# Mutating a nanobody against a Bacteroidales nucleotidyltransferase domain

The target was a nucleotidyltransferase domain from Bacteroidales: MNRKELVKRLKYMIKSVAPNSQTILYGSEARGEAKQNSDIDILILVDKDTVSPMEEDVITAPIYDLEIETGTIISPIVMTRKAWEAAKRKTVFYYNVMKDGVLL

The starting binder was a nanobody, numbered here sequentially along its chain: EVKLVESGGGLVQPGGSLRLSCAASGFISTIGWTGWYRQTPGKQRDLVADIEDDGNIDYGDSVKGRFTISRDNTKNTVYLQMNSLKPEDTAVYYCARWQYGIGKGGEYWGQGTQVTVSS

A model of the two together, with the target as the first chain:
Amino acid sequence: MNRKELVKRLKYMIKSVAPNSQTILYGSEARGEAKQNSDIDILILVDKDTVSPMEEDVITAPIYDLEIETGTIISPIVMTRKAWEAAKRKTVFYYNVMKDGVLL
Amino acid sequence: EVKLVESGGGLVQPGGSLRLSCAASGFISTIGWTGWYRQTPGKQRDLVADIEDDGNIDYGDSVKGRFTISRDNTKNTVYLQMNSLKPEDTAVYYCARWQYGIGKGGEYWGQGTQVTVSS
């Protein structure tokens, strides 16, 4: 499976399990610098005040299944939109995602 | 289950045009994408063009500017307008759909339609 198709599968799989979320691709894949063995880094923003471990698992479990199916490491981070906005201008992570991230 | 039926293939001279159609039937979700892929004997299938249900379109590098993908949701049909055809475009063209959703998920392929570009 090529990496462009894998990213598209991630986009729509997440949309199906978390329809009100936003997914941002970042890191080397978003910059067009990924190699075949590079991780796929995604940030998933949910419209909730908090996210329990169980709620996070609903989103990440099918992502890990896809990781096993394809042999490609996928590194998801699930955050509330509120927590993400609170990190604005305070972390290197925030700046890196805003610089290079691609909204899926 | 989804069924895909391709039509519109045939023999055409270099520089000519063809329009392929992919009619979809069955349980079609709104979470996925549909595309055209082509294969010559002994080679892997290559992306020609795809259209996501949200409207995003992508083209293979060798067809960009010559081919146009479009969709008619009232007919559940995706089209590929192929202009300025070259002998290198000779292949079997397949329609494929990936979709998600409870009871609707899957990867579906049509039977293929032959396109031959020759003098």
């Amino acid at each position: 499976m090529n990496r462009k198709e894998l990213v598209k599968r991630l986009k729509y799989m997440i949309k199906s399990v978390a329809p009100n979320s936003q997914t941002i691709l970042y890191g080397s894949e978003a910059r067009g610098e990924a190699k075949q063995n590079s991780d796929i880094d995604i940030l998933i923003l949910v419209d909730k005040d908090t996210v329990s471990p169980m709620e996070e698992d609903v989103i990440t479990a099918p992502i890990y299944d896809l990781e096993i199916e394809t042999g490609t490491i996928i590194s998801p981070i699930v955050m509330t939109r509120k927590a993400w906005e609170a990190a604005k201008r305070k972390t290197v992570f925030y700046y890196n995602v805003m610089k290079d991230g691609v909204l899926l | 289950e989804v069924k895909l039926v391709e039509s519109g293939g045939g023999l055409v001279q270099p520089g000519g045009s063809l329009r392929l159609s992919c009619a979809a039937s069955g349980f079609i979700s709104t979470i996925g994408w549909t595309g055209w892929y082509r294969q010559t004997p002994g080679k892997q299938r290559d992306l020609v063009a795809d259209i996501e249900d949200d409207g995003n379109i992508d083209y293979g590098d060798s067809v960009k500017g010559r081919f146009t993908i479009s969709r008619d949701n009232t007919k559940n049909t995706v089209y590929l307008q192929m202009n300025s055809l070259k002998p290198e475009d000779t292949a079997v063209y397949y329609c494929a759909r990936w979709q998600y959703g409870i009871g609707k998920g899957g990867e579906y392929w049509g039977q293929g339609t032959q396109v031959t570009v020759s003098s």

All structures and outcomes below were computed, and none was measured in an assay.

1. Versus the starting design, the first running best, the W33E/E52W mutant was probably the weaker binder, according to the prediction. In CDR1, W33 had packed against target K8, R9 and Y12. In CDR2, E52 had formed salt bridges with target K8 and K11 and a hydrogen bond to Y12. The mutant could not be placed reliably on the target, and either mutation could have been responsible.

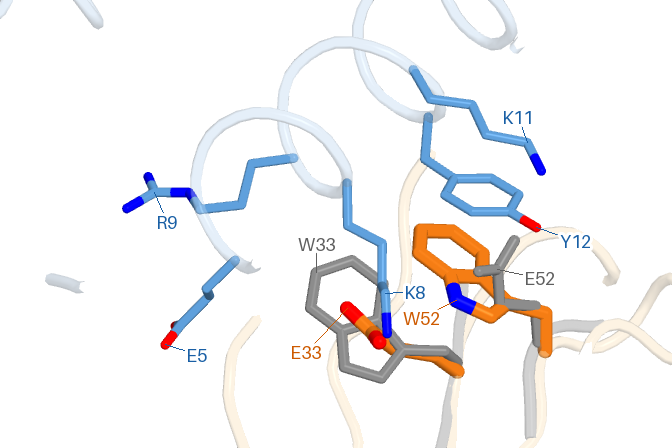
W33E and E52W laid onto the earlier pose, with old side chains gray, new ones orange, and target E5, K8, R9, K11 and Y12 blue. Only one of the repeated predictions is pictured each time, with dashes for its possible hydrogen bonds; the text goes by what most predictions agree on, which may be fewer bonds.

2. Against the running best, D50Y with W98D was predicted to leave the nanobody a poorer binder. D50 in CDR2 had paired with target K8, a salt bridge that neutral tyrosine cannot make. W98 in CDR3 had no consistent target contact, although replacing it with a small acid might have disturbed the loop. No dependable complex emerged, and the two effects could not be separated.

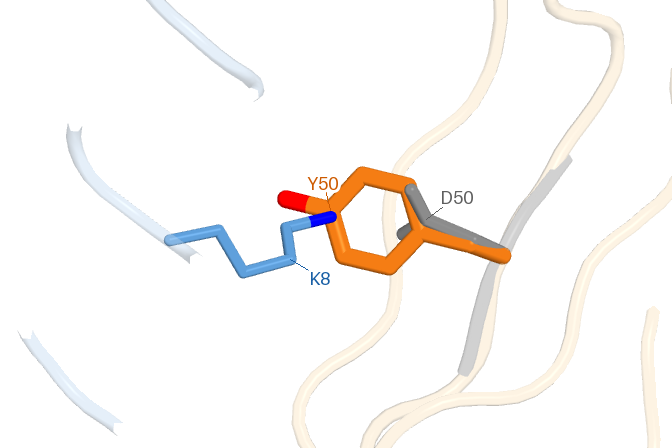
D50Y superimposed on the earlier pose, beside target K8.

3. Taken alone, D54Y was expected to make the nanobody bind less tightly than the running best. D54 in CDR2 had made a salt bridge with target K11 and a hydrogen bond to target Y12. The mutant's placement was uncertain, but a bulky, uncharged ring was presumably a poor substitute for a short carboxylate serving both partners.

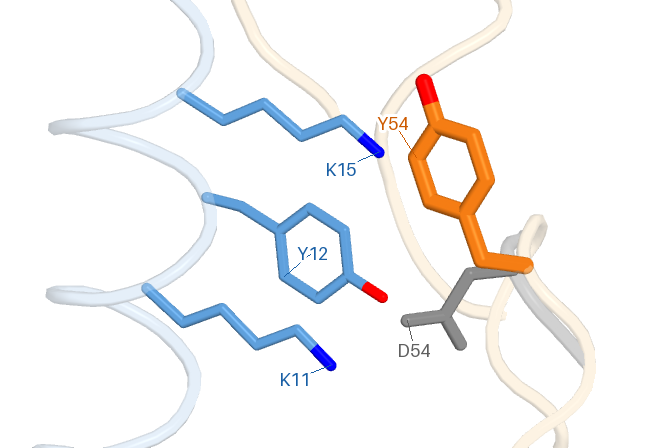
D54Y laid onto the earlier pose, with target K11, Y12 and K15.

4. The W33Y mutant was assessed next, and its computed binding was weaker than that of the running best. Tryptophan had lain against target K8, R9 and Y12, whereas tyrosine gave no trustworthy arrangement. An aromatic ring alone was apparently insufficient, and tyrosine's polar hydroxyl may have been hard to accommodate.

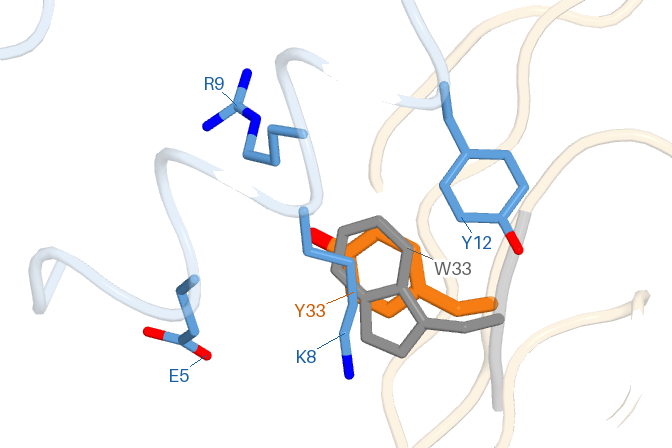
W33Y among target E5, K8, R9 and Y12.

5. Per the model, binding after Y100P and G101V moved downward relative to the running best. In CDR3, Y100 had packed against target Y12 and M13, while G101 had grazed target S16. Proline removes the aromatic surface and constrains the backbone, but with both residues changed and the complex unresolved, this mutant could not identify the cause.

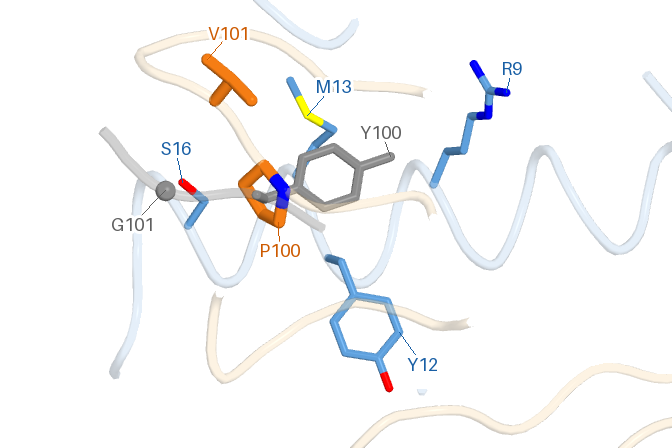
Y100P and G101V with target R9, Y12, M13 and S16.

6. Versus the running best, the G32N mutant was predicted to be the weaker binder. G32 in CDR1 had only brushed target Y12, yet asparagine left the docking uncertain. Glycine needs little room and allows unusual backbone angles, and either property might have mattered here.

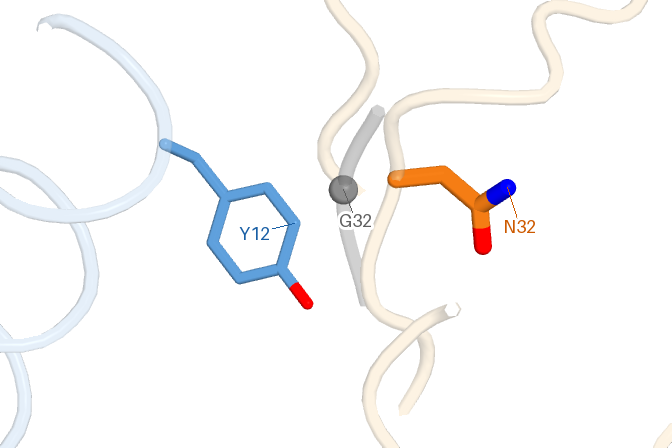
G32N next to target Y12.

7. Against the running best, G105L with G106N was predicted to leave binding about unchanged. Neither CDR3 glycine had steadily engaged the target. L105 now rested on target R9, while N106 found no lasting partner. Hydrogen bonds also appeared from binder Y100 to the backbone of target R9, and from the backbone of binder G103 to target S16. The added contacts brought no evident benefit, and the starting design remained the running best.

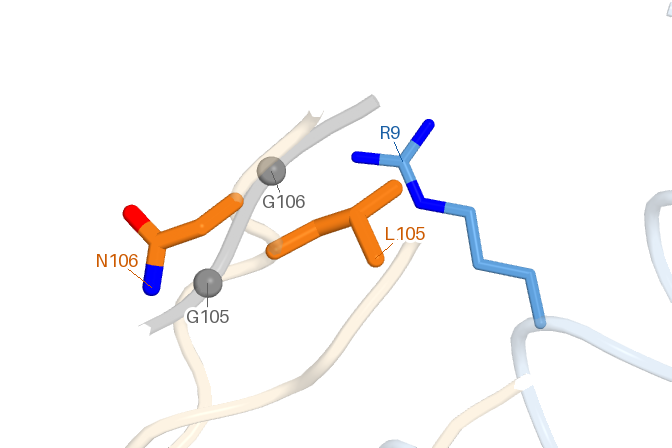
G105L and G106N with target R9.

8. Taken together, W33D and D54W were expected to make the nanobody bind less tightly than the running best. One mutation removed the ring lying on target K8, R9 and Y12, and the other removed the acid engaging target K11 and Y12. No reliable placement was found. As in mutant 1, aromatic and acidic side chains seemed unable to trade places.

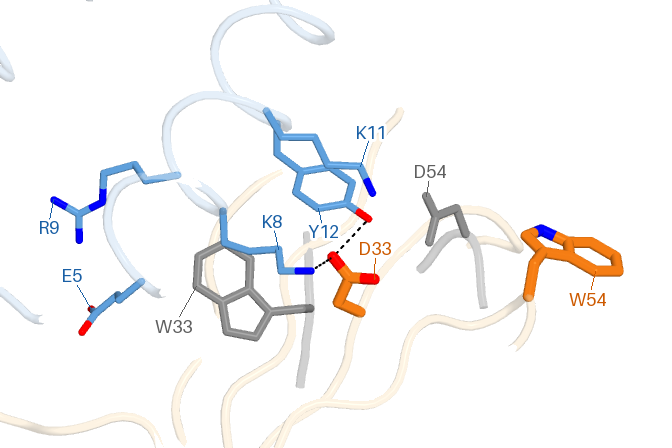
W33D and D54W with target E5, K8, R9, K11 and Y12.

9. The I31L mutant was assessed, and its predicted binding was far stronger than that of the running best. I31 in CDR1 had packed against target Y12 and S16. Leucine kept both contacts and also reached target K15, while binder Y100 gained a hydrogen bond to target R9. Leucine is the same size as isoleucine but branches farther from the backbone, which may have fitted this helical surface better. I31L was carried forward.

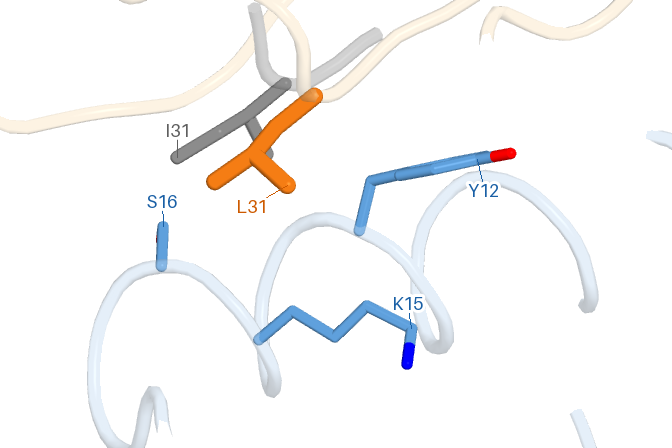
I31L beside target Y12, K15 and S16.

10. Per the model, binding after G32L moved sharply downward relative to the new running best. Glycine's glancing contact with target Y12 gave way to an ill-defined complex. Both a polar and a nonpolar replacement had now fared poorly, suggesting a constraint on space or loop shape.

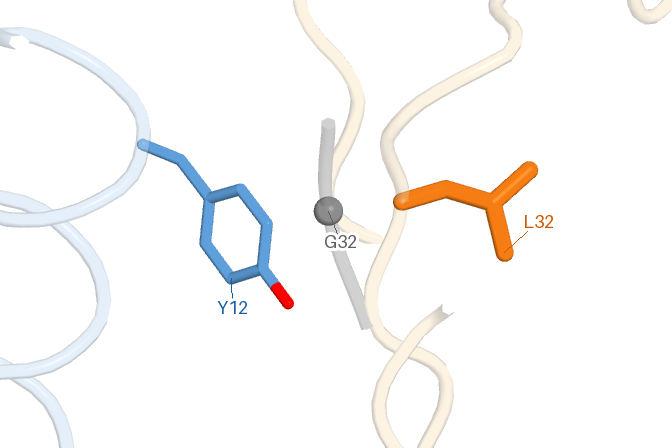
G32L next to target Y12.

11. Versus the running best, the G101V mutant was probably the stronger binder, as modelled. Valine, like glycine, only skimmed target S16. However, binder W98 now packed against target R9, and the backbone of binder G103 hydrogen-bonded to target S16. The less flexible valine may have steadied CDR3 in a useful shape, and G101V was kept. This cast suspicion on Y100P in mutant 5, although that mutant also lacked I31L.

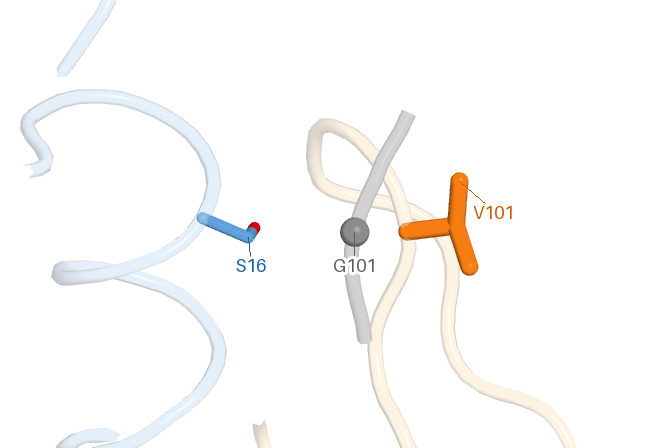
G101V beside target S16.

12. Against the running best, E52Y was predicted to leave the nanobody a much poorer binder. E52 had lain against target K8 and Y12, with a salt bridge to K11 and a hydrogen bond to Y12. Tyrosine yielded no convincing complex, perhaps because it added bulk and removed a negative charge beside the target's lysines.

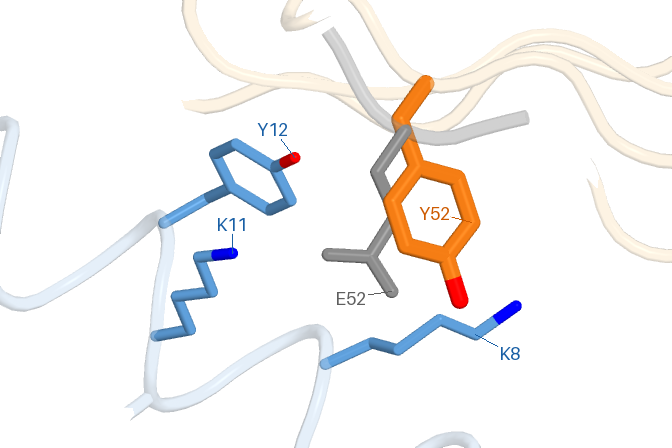
E52Y with target K8, K11 and Y12.

13. Taken together, D54W and N56Q were expected to make the nanobody bind far less tightly than the running best. D54 had bonded to target K11 and Y12, whereas N56, also in CDR2, had scarcely met K11. The mutant's contacts could not be established. Loss of the aspartate was a plausible cause, given D54Y, but N56Q was never tested alone.

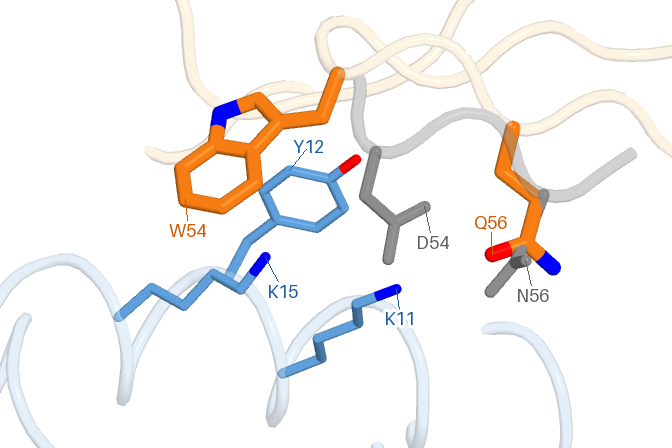
D54W and N56Q with target K11, Y12 and K15.

14. The G103D mutant was assessed, and its computed binding was weaker than that of the running best. The backbone of G103 in CDR3 had hydrogen-bonded to target S16. Aspartate made only light contact with target S16 and V17, and the backbone of binder I102 bonded to S16 instead. That exchange suggested a less favorable loop arrangement.

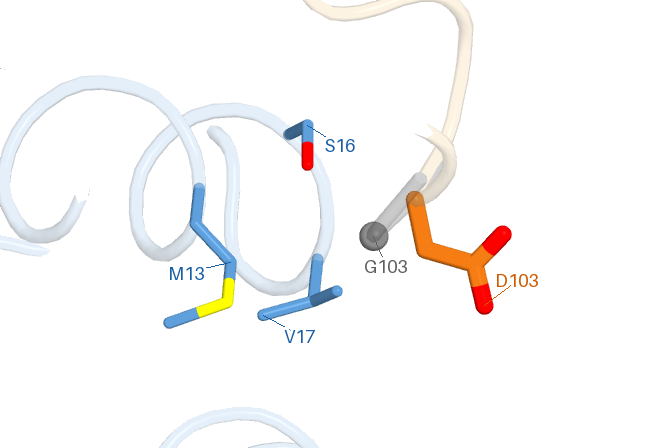
G103D near target M13, S16 and V17.

15. Per the model, binding after W33F and W98M moved upward relative to the running best. F33 retained the packing that tryptophan had by then made against target E5, K8, R9 and Y12, and M98 likewise stayed on target R9. In addition, binder D58 packed against target K4, and binder E107 formed a salt bridge with target R9. The smaller nonpolar side chains may have let the surfaces settle together. Both mutations were carried forward, with neither creditable alone.

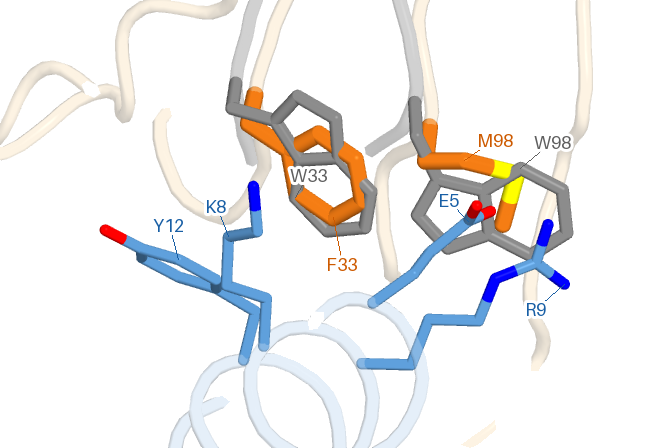
W33F and W98M with target E5, K8, R9 and Y12.

16. Versus the running best, the D58Y mutant was predicted to be the weaker binder. D58 in CDR2 had rested against target K4 and formed a salt bridge with it. Tyrosine held no steady contact, and binder F33 also lost its packing against target E5. The charge pair had probably helped secure this end of the interface.

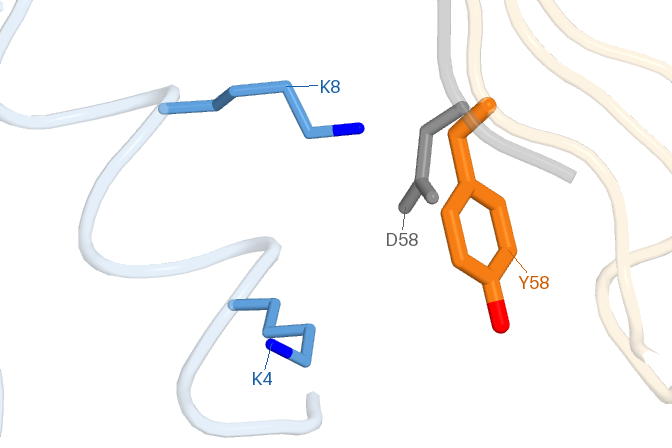
D58Y with target K4 and K8.

17. Against the running best, which now included F33 and M98, E52Y was predicted to leave the nanobody a far poorer binder. Glutamate had still engaged target K8, K11 and Y12, and tyrosine again prevented a reliable placement. The preference for the acid thus held in both backgrounds.

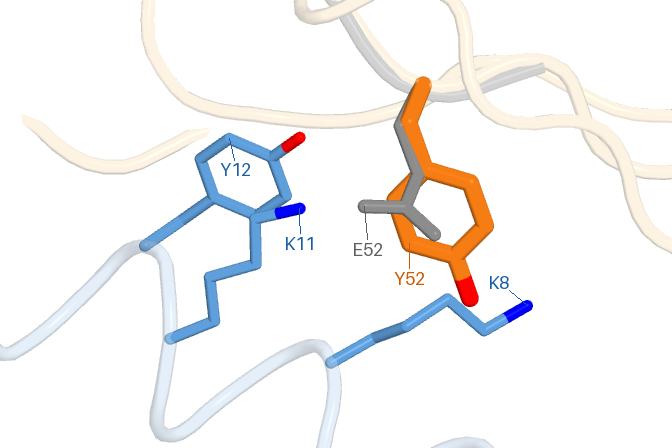
E52Y laid onto the earlier pose, with target K8, K11 and Y12.

18. Taken alone, L31K was expected to make the nanobody bind much less tightly than the running best. Leucine had nestled against target Y12, K15 and S16, whereas the lysine mutant had no well-defined position. Replacing a branched nonpolar group with a positive charge near target K15 may have both spoiled the packing and introduced repulsion.

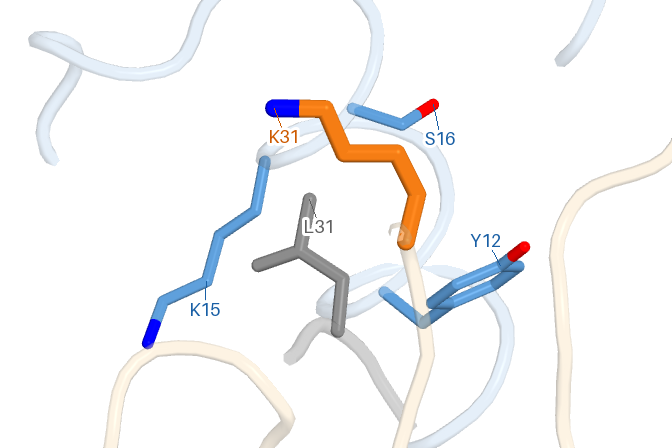
L31K beside target Y12, K15 and S16.

19. The G32R/I102E mutant was assessed, and its predicted binding was far weaker than that of the running best. Like their predecessors, R32 only brushed target Y12, and E102 in CDR3 only brushed target S16 and V17. Binder Y37 gained packing and a hydrogen bond with target E5, and binder E52 a salt bridge with target K8. Meanwhile, binder F33 lost its packing against target E5, and binder D54 its hydrogen bond to target Y12. These mixed changes did not explain so large a drop. Earlier mutants made G32R suspect, but I102E could also have contributed.

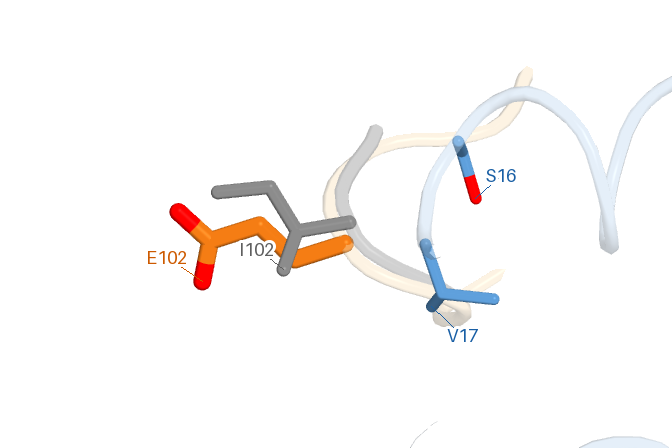
I102E near target S16 and V17.

The best design overall was mutant 15, which carried I31L, W33F, W98M and G101V and was predicted to bind far better than the start, through a confidently modelled interface.

Its sequence was: EVKLVESGGGLVQPGGSLRLSCAASGFISTLGFTGWYRQTPGKQRDLVADIEDDGNIDYGDSVKGRFTISRDNTKNTVYLQMNSLKPEDTAVYYCARMQYVIGKGGEYWGQGTQVTVSS

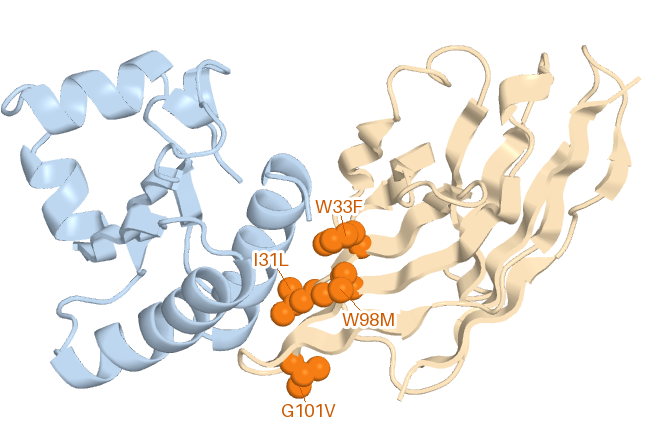
The whole final complex, with the target pale blue, the binder pale orange, and side chains that differ from the start as orange spheres.

The predictions favored a binder that met this target's basic helical face with acids. In the final complex, binder D58 paired with target K4, D50 with target K8, E52 and D54 with target K11, and E107 with target R9. Binder E52 and D54 also hydrogen-bonded to target Y12, while framework R45 formed a salt bridge of the opposite polarity with target E5.

Around target Y12 and R9, the predictions favored well-fitted nonpolar and aromatic side chains on the binder: leucine at 31, phenylalanine at 33 together with methionine at 98, and the retained tyrosine at 100. They also favored valine at 101 and glycine at 32 and 103, probably for loop shape, with the G103 backbone bonding to target S16. They argued against aromatic replacements for the CDR2 acids, lysine at 31, tyrosine at 33, added bulk at 32 and aspartate at 103. Acids at 33 and proline at 100 also looked unfavorable, although they were tested only alongside other mutations.